The target, a globin from Alphaproteobacteria, presents a cleft lined with aromatic rings and methionines and interspersed with polar and charged groups. A binder has to match that shape while paying for any water it strips from polar atoms, its own included.

Target sequence: MTTTPRTPYQALGGAETFRRITDRFYDLMESEPEFAELRAMHAPDLTPMRGALASFLGGWAGGPREWFDANPGRCMFSVHGDFPISADTAGQWADAMERAIAEEDIENADLAAQLSERLTTMARGMAKVPA

Starting design: HPTPEQRRRRMMRRMMMRRMLRRMMRRAAEQAGISDEDLDEIIEMMLDMVDLDSEDYEDQAERLGFFFIFFVQNLQ

The two are predicted to dock like this:
Amino acid sequence: MTTTPRTPYQALGGAETFRRITDRFYDLMESEPEFAELRAMHAPDLTPMRGALASFLGGWAGGPREWFDANPGRCMFSVHGDFPISADTAGQWADAMERAIAEEDIENADLAAQLSERLTTMARGMAKVPA
Amino acid sequence: HPTPEQRRRRMMRRMMMRRMLRRMMRRAAEQAGISDEDLDEIIEMMLDMVDLDSEDYEDQAERLGFFFIFFVQNLQ
Repeated sequence: MTTTPRTPYQALGGAETFRRITDRFYDLMESEPEFAELRAMHAPDLTPMRGALASFLGGWAGGPREWFDANPGRCMFSVHGDFPISADTAGQWADAMERAIAEEDIENADLAAQLSERLTTMARGMAKVPA
Repeated sequence: HPTPEQRRRRMMRRMMMRRMLRRMMRRAAEQAGISDEDLDEIIEMMLDMVDLDSEDYEDQAERLGFFFIFFVQNLQ
């Protein structure tokens, strides 16, 4: 059986790193005026989101799959109508994530930059402009 | 310079992953109000990010589909 010697999760510093990234991301979202539109799309209490994002990103990078095991391809939100992601709010998500990753002291800087590029490319690709 | 067989394999893999991603992502897209046309554009962007020559191309595509589901669920 062929195995990878290290996952990106392990190489980036594991759970500690992903917690630092996600906490910084949400701290920026709450404190910086350029992320105000993104902040307005979130509930007043970000505590559940801090946990969900850390779990998701960790598993996405090859760590524990807690989020994926709890969300086996099914949608968990209530249907409340259309909430399309605009280019502006997707851009704010990407910019906040890029800045959060850059502001953390991640030892494997090349891999951190690759993570950042992957996440920002995906976030911006999700953007919709209302017709 | 890929051979004709390599191009055919990539095309088959791309088609299989497009089908998988559409199936995987459709419910979340509907609940978020994303049209079928916009969903297809997102899927093509995601497929451009997959190394269709690698042995783990399916895992790569699946990860992108889960990113979409997570992103849509958590920007309410």

All structures and binding outcomes here come from computational prediction, not measurement. The binder is a 76-residue miniprotein that meets the target mainly through its third helix, supported by the second. Each mutant is made from and compared with the parent, the best design up to that point. Mutations always refer to the binder.

## Mutant 1

Let's talk about Phe71→Lys/Asn74→Ser/Gln76→Arg. It is predicted to hurt binding. In the parent, binder Phe71 nests among target Ile85, Trp93, Ala123 and Met126, while the other two residues meet target Met49, Phe77 and Phe83. The mutant cannot be placed reliably and is dropped. Burying a lysine charge is a plausible cause, though not an isolated one.

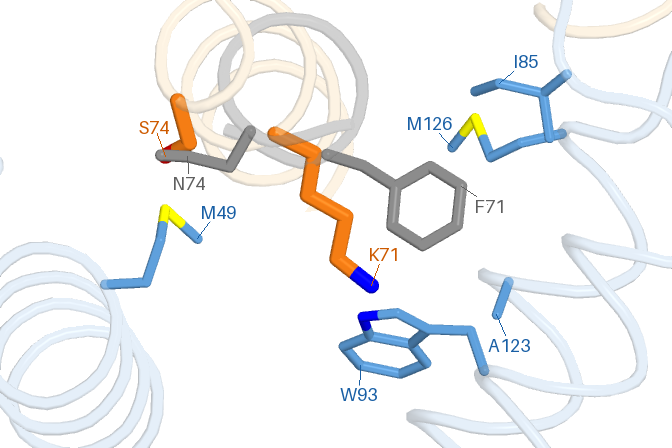
Phe71→Lys/Asn74→Ser laid onto the parent's pose, with old side chains gray, new ones orange, and target Met49, Ile85, Trp93 and Met126 blue. In every panel, a dashed line is a polar contact in that particular model; the text goes by what most predictions agree on, which may be fewer bonds.

## Mutant 2

It seems from the prediction that the Gln31→Arg/Phe66→Ala/Gln73→Leu mutant binds about as strongly as the parent. The pose shifts and some contacts lapse, but binder Ala66 still meets target Phe68, and binder Leu73 keeps target Phe77 while losing Cys75. Binder position 31 remains peripheral. The ring at binder position 66 appears dispensable, and the parent stays.

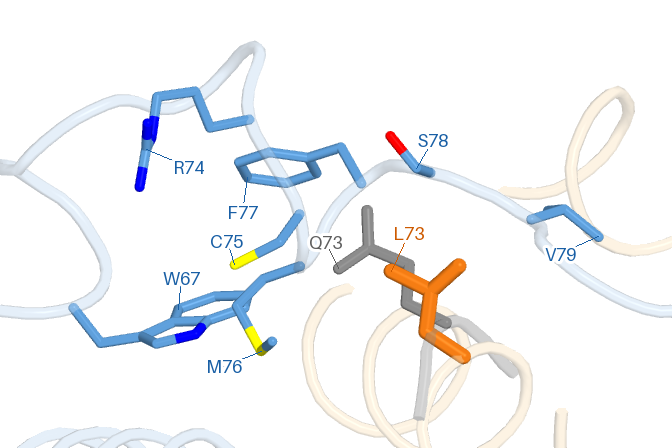
Gln73→Leu beside target Trp67, Cys75, Met76 and Phe77.

## Mutant 3

When introduced into this binder, Asp38→Asn/Phe66→Tyr/Phe67→His impairs predicted binding. Binder Phe67 normally lies among target Phe56, Trp93, Leu119, Met122, Ala123 and Met126, an oily enclosure that probably suits a smaller, polar histidine poorly. No dependable pose emerges, and the other two mutations may contribute. None is kept.

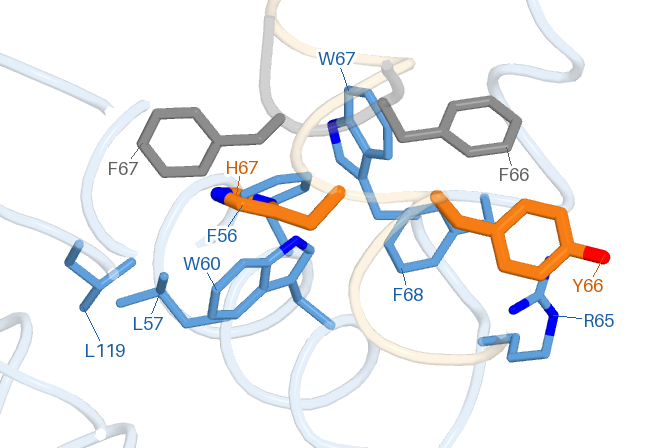
Phe66→Tyr/Phe67→His laid onto the parent's pose, near target Phe56, Trp60, Phe68 and Leu119.

## Mutant 4

Consider Leu75→Met. It leaves predicted binding about the same. The leucine rests against target Ile85, whereas the longer methionine reaches target Leu38, Met41, Thr89 and Trp93. Meanwhile binder Gln76 loses target Phe77. This looks like an even exchange of contacts, and the parent keeps its leucine.

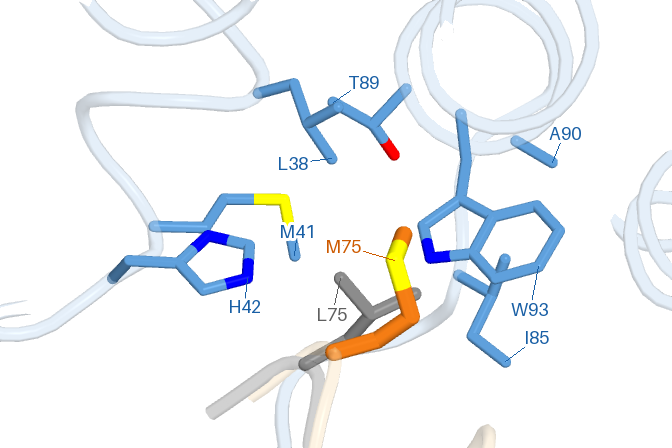
Leu75→Met among target Leu38, Met41, Ile85, Thr89 and Trp93.

## Mutant 5

The Gly33→Leu/Phe66→Leu/Phe67→Arg mutant seems, as modelled, to bind less strongly than the parent. It finds no convincing position and is discarded. Binder Gly33 only grazed target Asp82, and binder position 66 has already tolerated losing its ring. Suspicion therefore falls on placing a charge in the nonpolar enclosure of binder Phe67, although the effects cannot be separated.

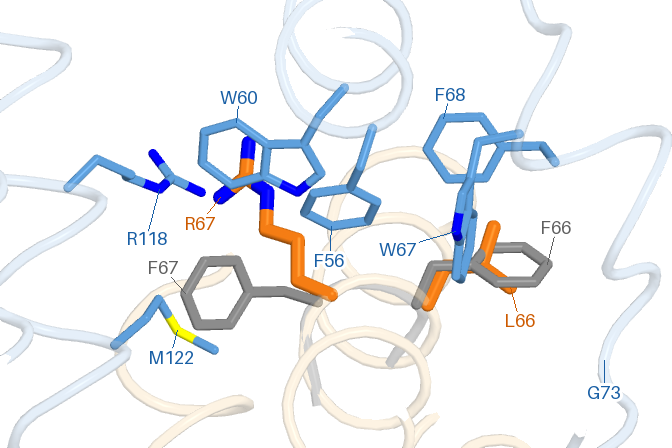
Phe66→Leu/Phe67→Arg laid onto the parent's pose, near target Phe56, Trp60, Phe68 and Met122.

## Mutant 6

Introduced alone, Arg63→Gln impairs computed binding. The arginine lies against target Trp60 and forms hydrogen bonds with it, including one to its backbone. With glutamine the pose becomes uncertain, perhaps because a shorter, neutral side chain cannot reproduce that arrangement. The arginine stays.

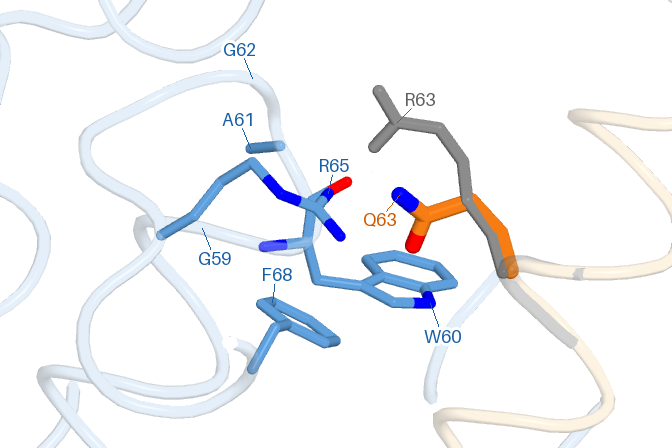
Arg63→Gln laid onto the parent's pose, beside target Trp60, Arg65 and Phe68.

## Mutant 7

Let's talk about Asp38→Tyr. It is expected to hurt binding. This aspartate in the second helix has no persistent contact with the target, yet replacing it leaves the binder without a reliable pose. The contacts do not explain the result, and the parent is retained.

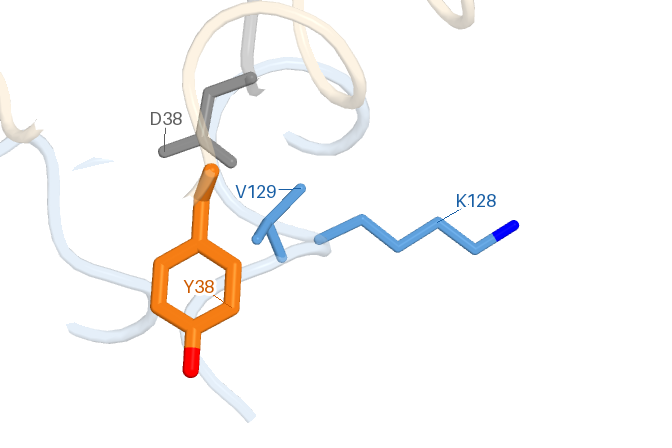
Asp38→Tyr with target Lys128 and Val129.

## Mutant 8

In the prediction, the Met49→Asp/Phe66→Ile/Leu75→Ala mutant appears to bind less strongly than the parent. Binder Met49 had covered target Thr121 and Met122, binder Phe66 had met target Phe68, and binder Leu75 had leaned on target Ile85. Adding a charge while trimming nonpolar surface could explain why no clear pose remains. The set is dropped.

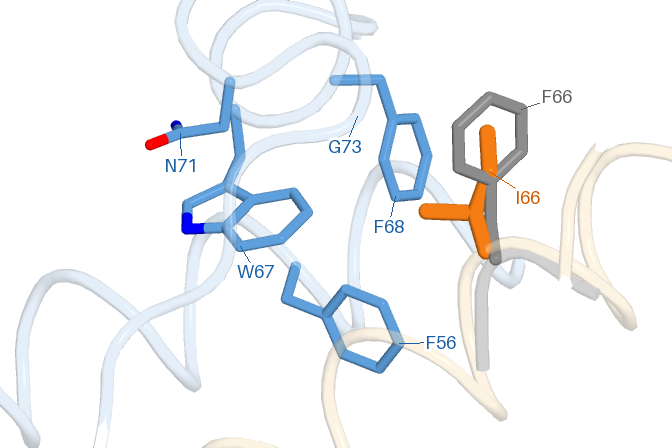
Phe66→Ile near target Phe56, Trp67 and Phe68.

## Mutant 9

When introduced together, Met45→Leu/Leu64→Asn/Phe66→Gly improve predicted binding. Binder Leu45 keeps the contact with target Gly125. Binder Asn64 still touches target Met122 and adds a hydrogen bond to target Trp60. The new glycine only brushes the target's aromatic rings, while binder Glu62 gains a salt bridge to target Arg65. The added polar pairings may account for the gain, but no single mutation can claim it. All three enter the parent.

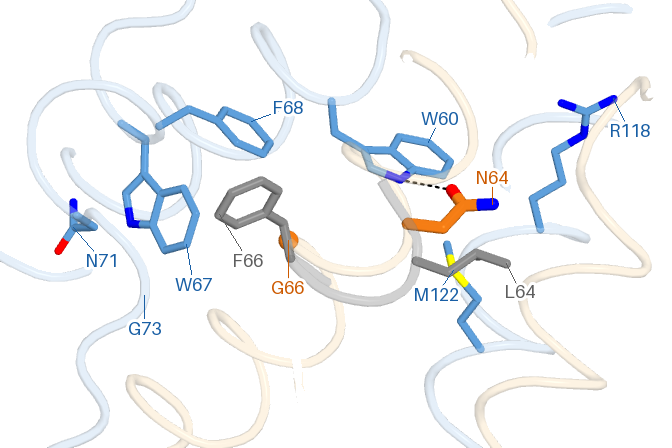
Leu64→Asn/Phe66→Gly near target Trp60, Trp67, Phe68 and Met122.

## Mutant 10

Take Ile69→His. It helps modelled binding. The isoleucine touched target Trp67, whereas histidine settles against Gly73 in a target loop. A flat, polar ring may suit the exposed backbone of a glycine better than a branched hydrocarbon does, although no new hydrogen bond appears. The histidine is carried forward.

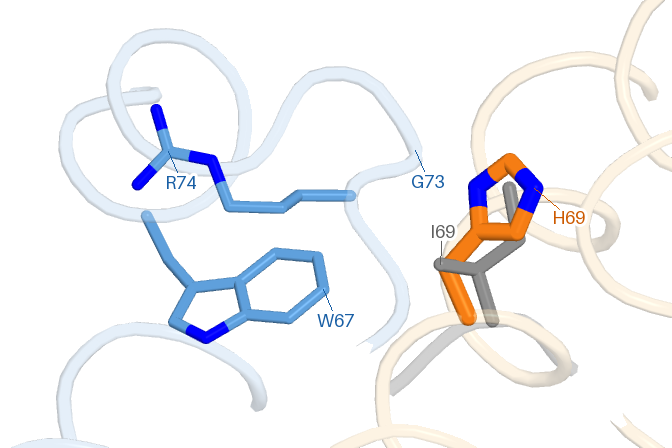
Ile69→His beside target Trp67, Gly73 and Arg74.

## Mutant 11

The Met46→Leu/Met49→Phe/Leu75→Met mutant is predicted to bind far more strongly than the parent. Binder Leu46 keeps target Met122 and adds Met126. Binder Phe49 spreads over target Arg118, Thr121 and Met122, giving up a backbone hydrogen bond to that arginine. Binder Met75 keeps target Trp93 and trades Ile85 for Leu38 and Thr89.

Elsewhere, binder Phe71 gains target Ala90, while some contacts with target Phe83 and Met122 lapse. Since Leu75→Met alone was neutral in an earlier parent, the gain may come from a closer fit of the second helix or from the combination. This mutant becomes the parent.

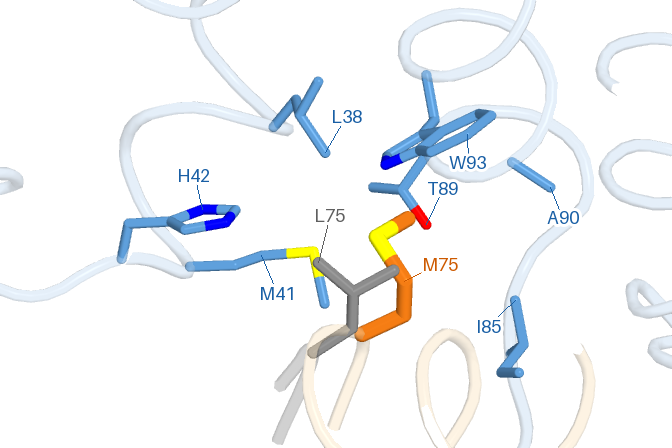
Leu75→Met among target Leu38, Ile85, Thr89, Ala90 and Trp93.

## Mutant 12

When introduced into this binder, Met75→Glu severely impairs predicted binding. Glutamate forms hydrogen bonds with target Tyr26, His42 and Trp93, but gives up methionine's contacts with target Leu38 and Thr89. Other binder residues lose touch with target Phe77 and Met49. The new bonds probably fail to repay the cost of taking a carboxylate out of water. Methionine stays.

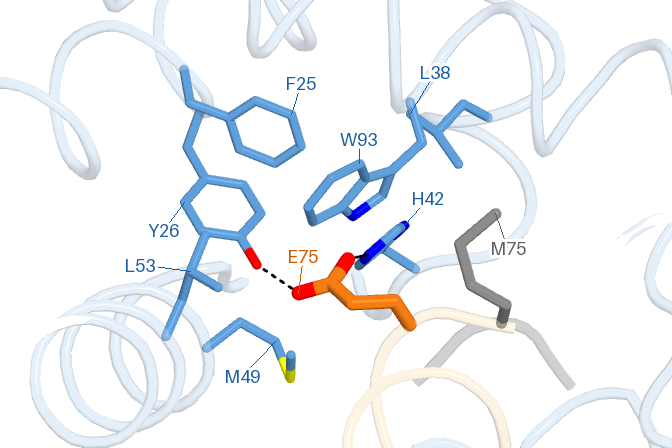
Met75→Glu among target Tyr26, Leu38, His42 and Trp93.

## Mutant 13

Let's talk about Phe71→Tyr. It is predicted to hurt binding badly. The ring keeps target Ile85, Trp93, Ala123 and Met126, loses Ala90, and gains a hydrogen bond to the backbone of Ala123. Only a hydroxyl has been added, which suggests that the pocket is too tight or too nonpolar for it, even with a bonding partner available. Phenylalanine is retained.

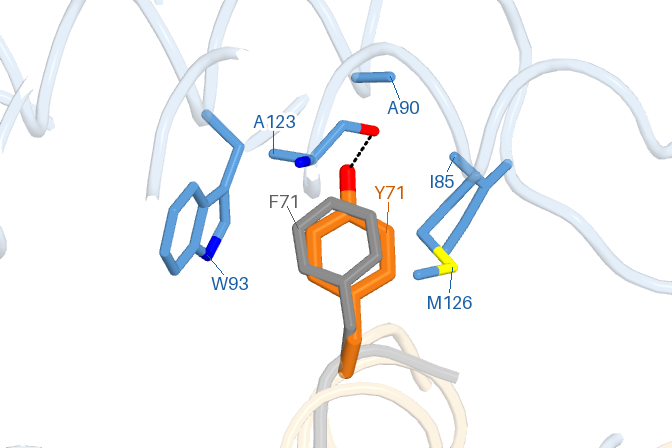
Phe71→Tyr among target Ile85, Ala90, Trp93, Ala123 and Met126.

## Mutant 14

It seems from the modelling that the Ala28→Val/Asn64→Leu/Asn74→His mutant binds far less strongly than the parent. Leucine cannot form the side-chain hydrogen bond to target Trp60, and the other two mutations add bulk against target Phe77 and Met49. No trustworthy pose results. Because the starting design held a pose with its own Leu64, crowding may be part of the cause. The parent stands.

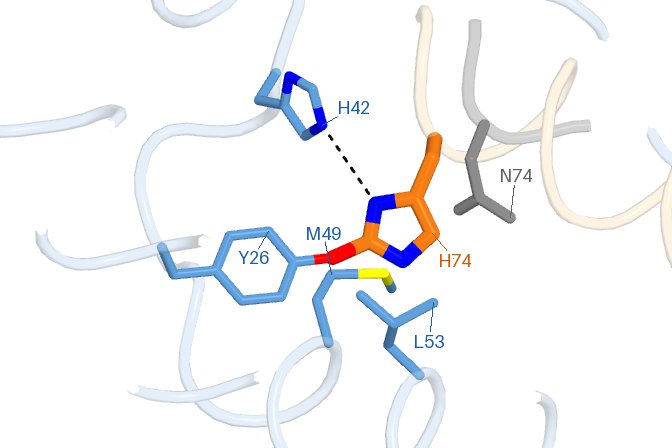
Asn74→His near target Tyr26, His42, Met49 and Leu53.

## Mutant 15

Introducing Phe70→His/Phe71→Ile/Gln73→Ser greatly impairs computed binding. In the parent, binder Phe70 sits among target Ala52, Leu53, Phe56 and Trp67, and binder Gln73 meets target Met76. The mutant cannot be positioned with confidence, plausibly because one buried ring turns polar while its neighbour shrinks to a branched chain. These mutations are left behind.

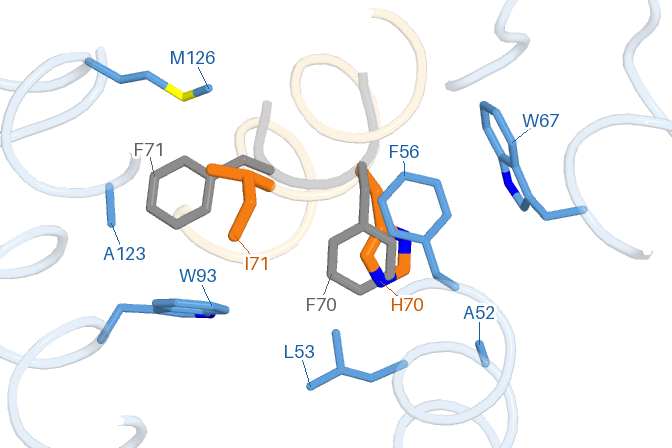
Phe70→His/Phe71→Ile among target Leu53, Phe56, Trp67, Trp93 and Met126.

## Mutant 16

Consider Phe49→Asn/His69→Arg/Phe71→Leu. It sharply lowers predicted binding. Binder Asn49 retains only target Met122, binder Leu71 loses target Ile85 and Ala90, and binder Met75 slips off target Leu38. Binder Arg69 exchanges target Met76 for Trp67 and hydrogen-bonds to the backbone of target Asn71. That bond and some new contacts with target Met122 apparently cannot offset the lost packing. The parent is unchanged.

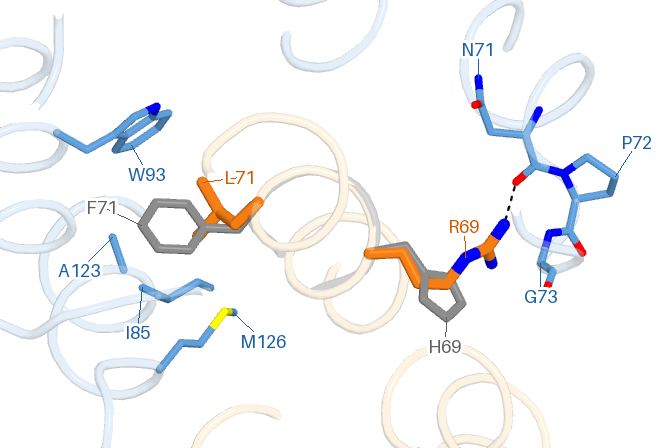
His69→Arg/Phe71→Leu near target Asn71, Gly73, Ile85, Trp93 and Met126.

## Mutant 17

The Met75→Ser mutant is expected to bind far less strongly than the parent. Where methionine reached target Leu38, Thr89 and Trp93, serine merely skims target Met41. Together with the glutamate result, this suggests that the recess needs nonpolar bulk. Methionine is kept.

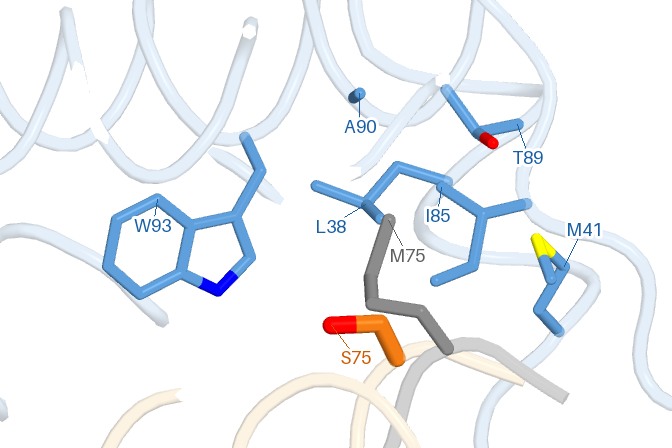
Met75→Ser among target Leu38, Met41, Thr89 and Trp93.

## The design and the site

The best design is mutant 11, predicted to bind far more strongly than the starting design and modelled with a confident interface. It carries Met45→Leu/Met46→Leu/Met49→Phe/Leu64→Asn/Phe66→Gly/Ile69→His/Leu75→Met.

Final sequence: HPTPEQRRRRMMRRMMMRRMLRRMMRRAAEQAGISDEDLDEIIELLLDFVDLDSEDYEDQAERNGGFFHFFVQNMQ

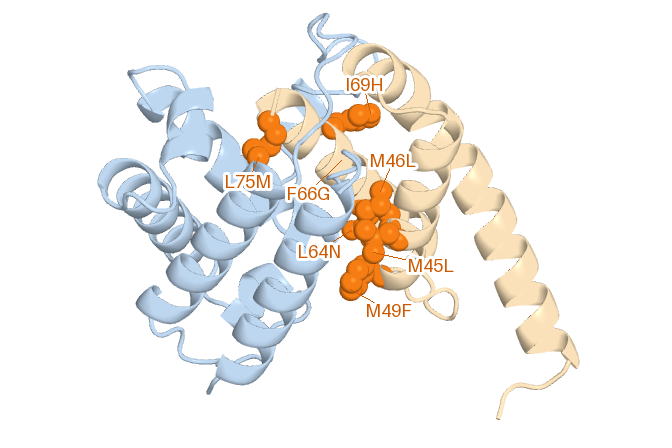
The whole final complex, with the target pale blue, the binder pale orange and side chains that differ from the start as orange spheres.

The predictions favor a nonpolar core of binder Phe67, Phe70 and Phe71, set into the cleft around target Phe56, Trp93 and Met126. The evidence is cleanest for binder Phe71, since the other two were changed only in combinations. Binder position 75 does best with a sizeable hydrophobic side chain, methionine and leucine being about equal where compared directly. Along the second helix, binder Leu45, Leu46 and Phe49 cover the target helix running from Arg118 to Met126, though their individual shares are unresolved.

Around that core, the favored design keeps binder Arg63 and Asn64 at target Trp60, binder His69 against target Gly73 and Met76, and binder Asp59 and Glu62 paired with target Arg65. Binder position 66 can be small, and binder Asp38 is worth preserving despite its lack of contacts. Above all, the predictions favor keeping the pockets filled and avoiding charges or hydroxyls within them: at binder positions 71 and 75, polar replacements gain hydrogen bonds yet lose a great deal of predicted affinity.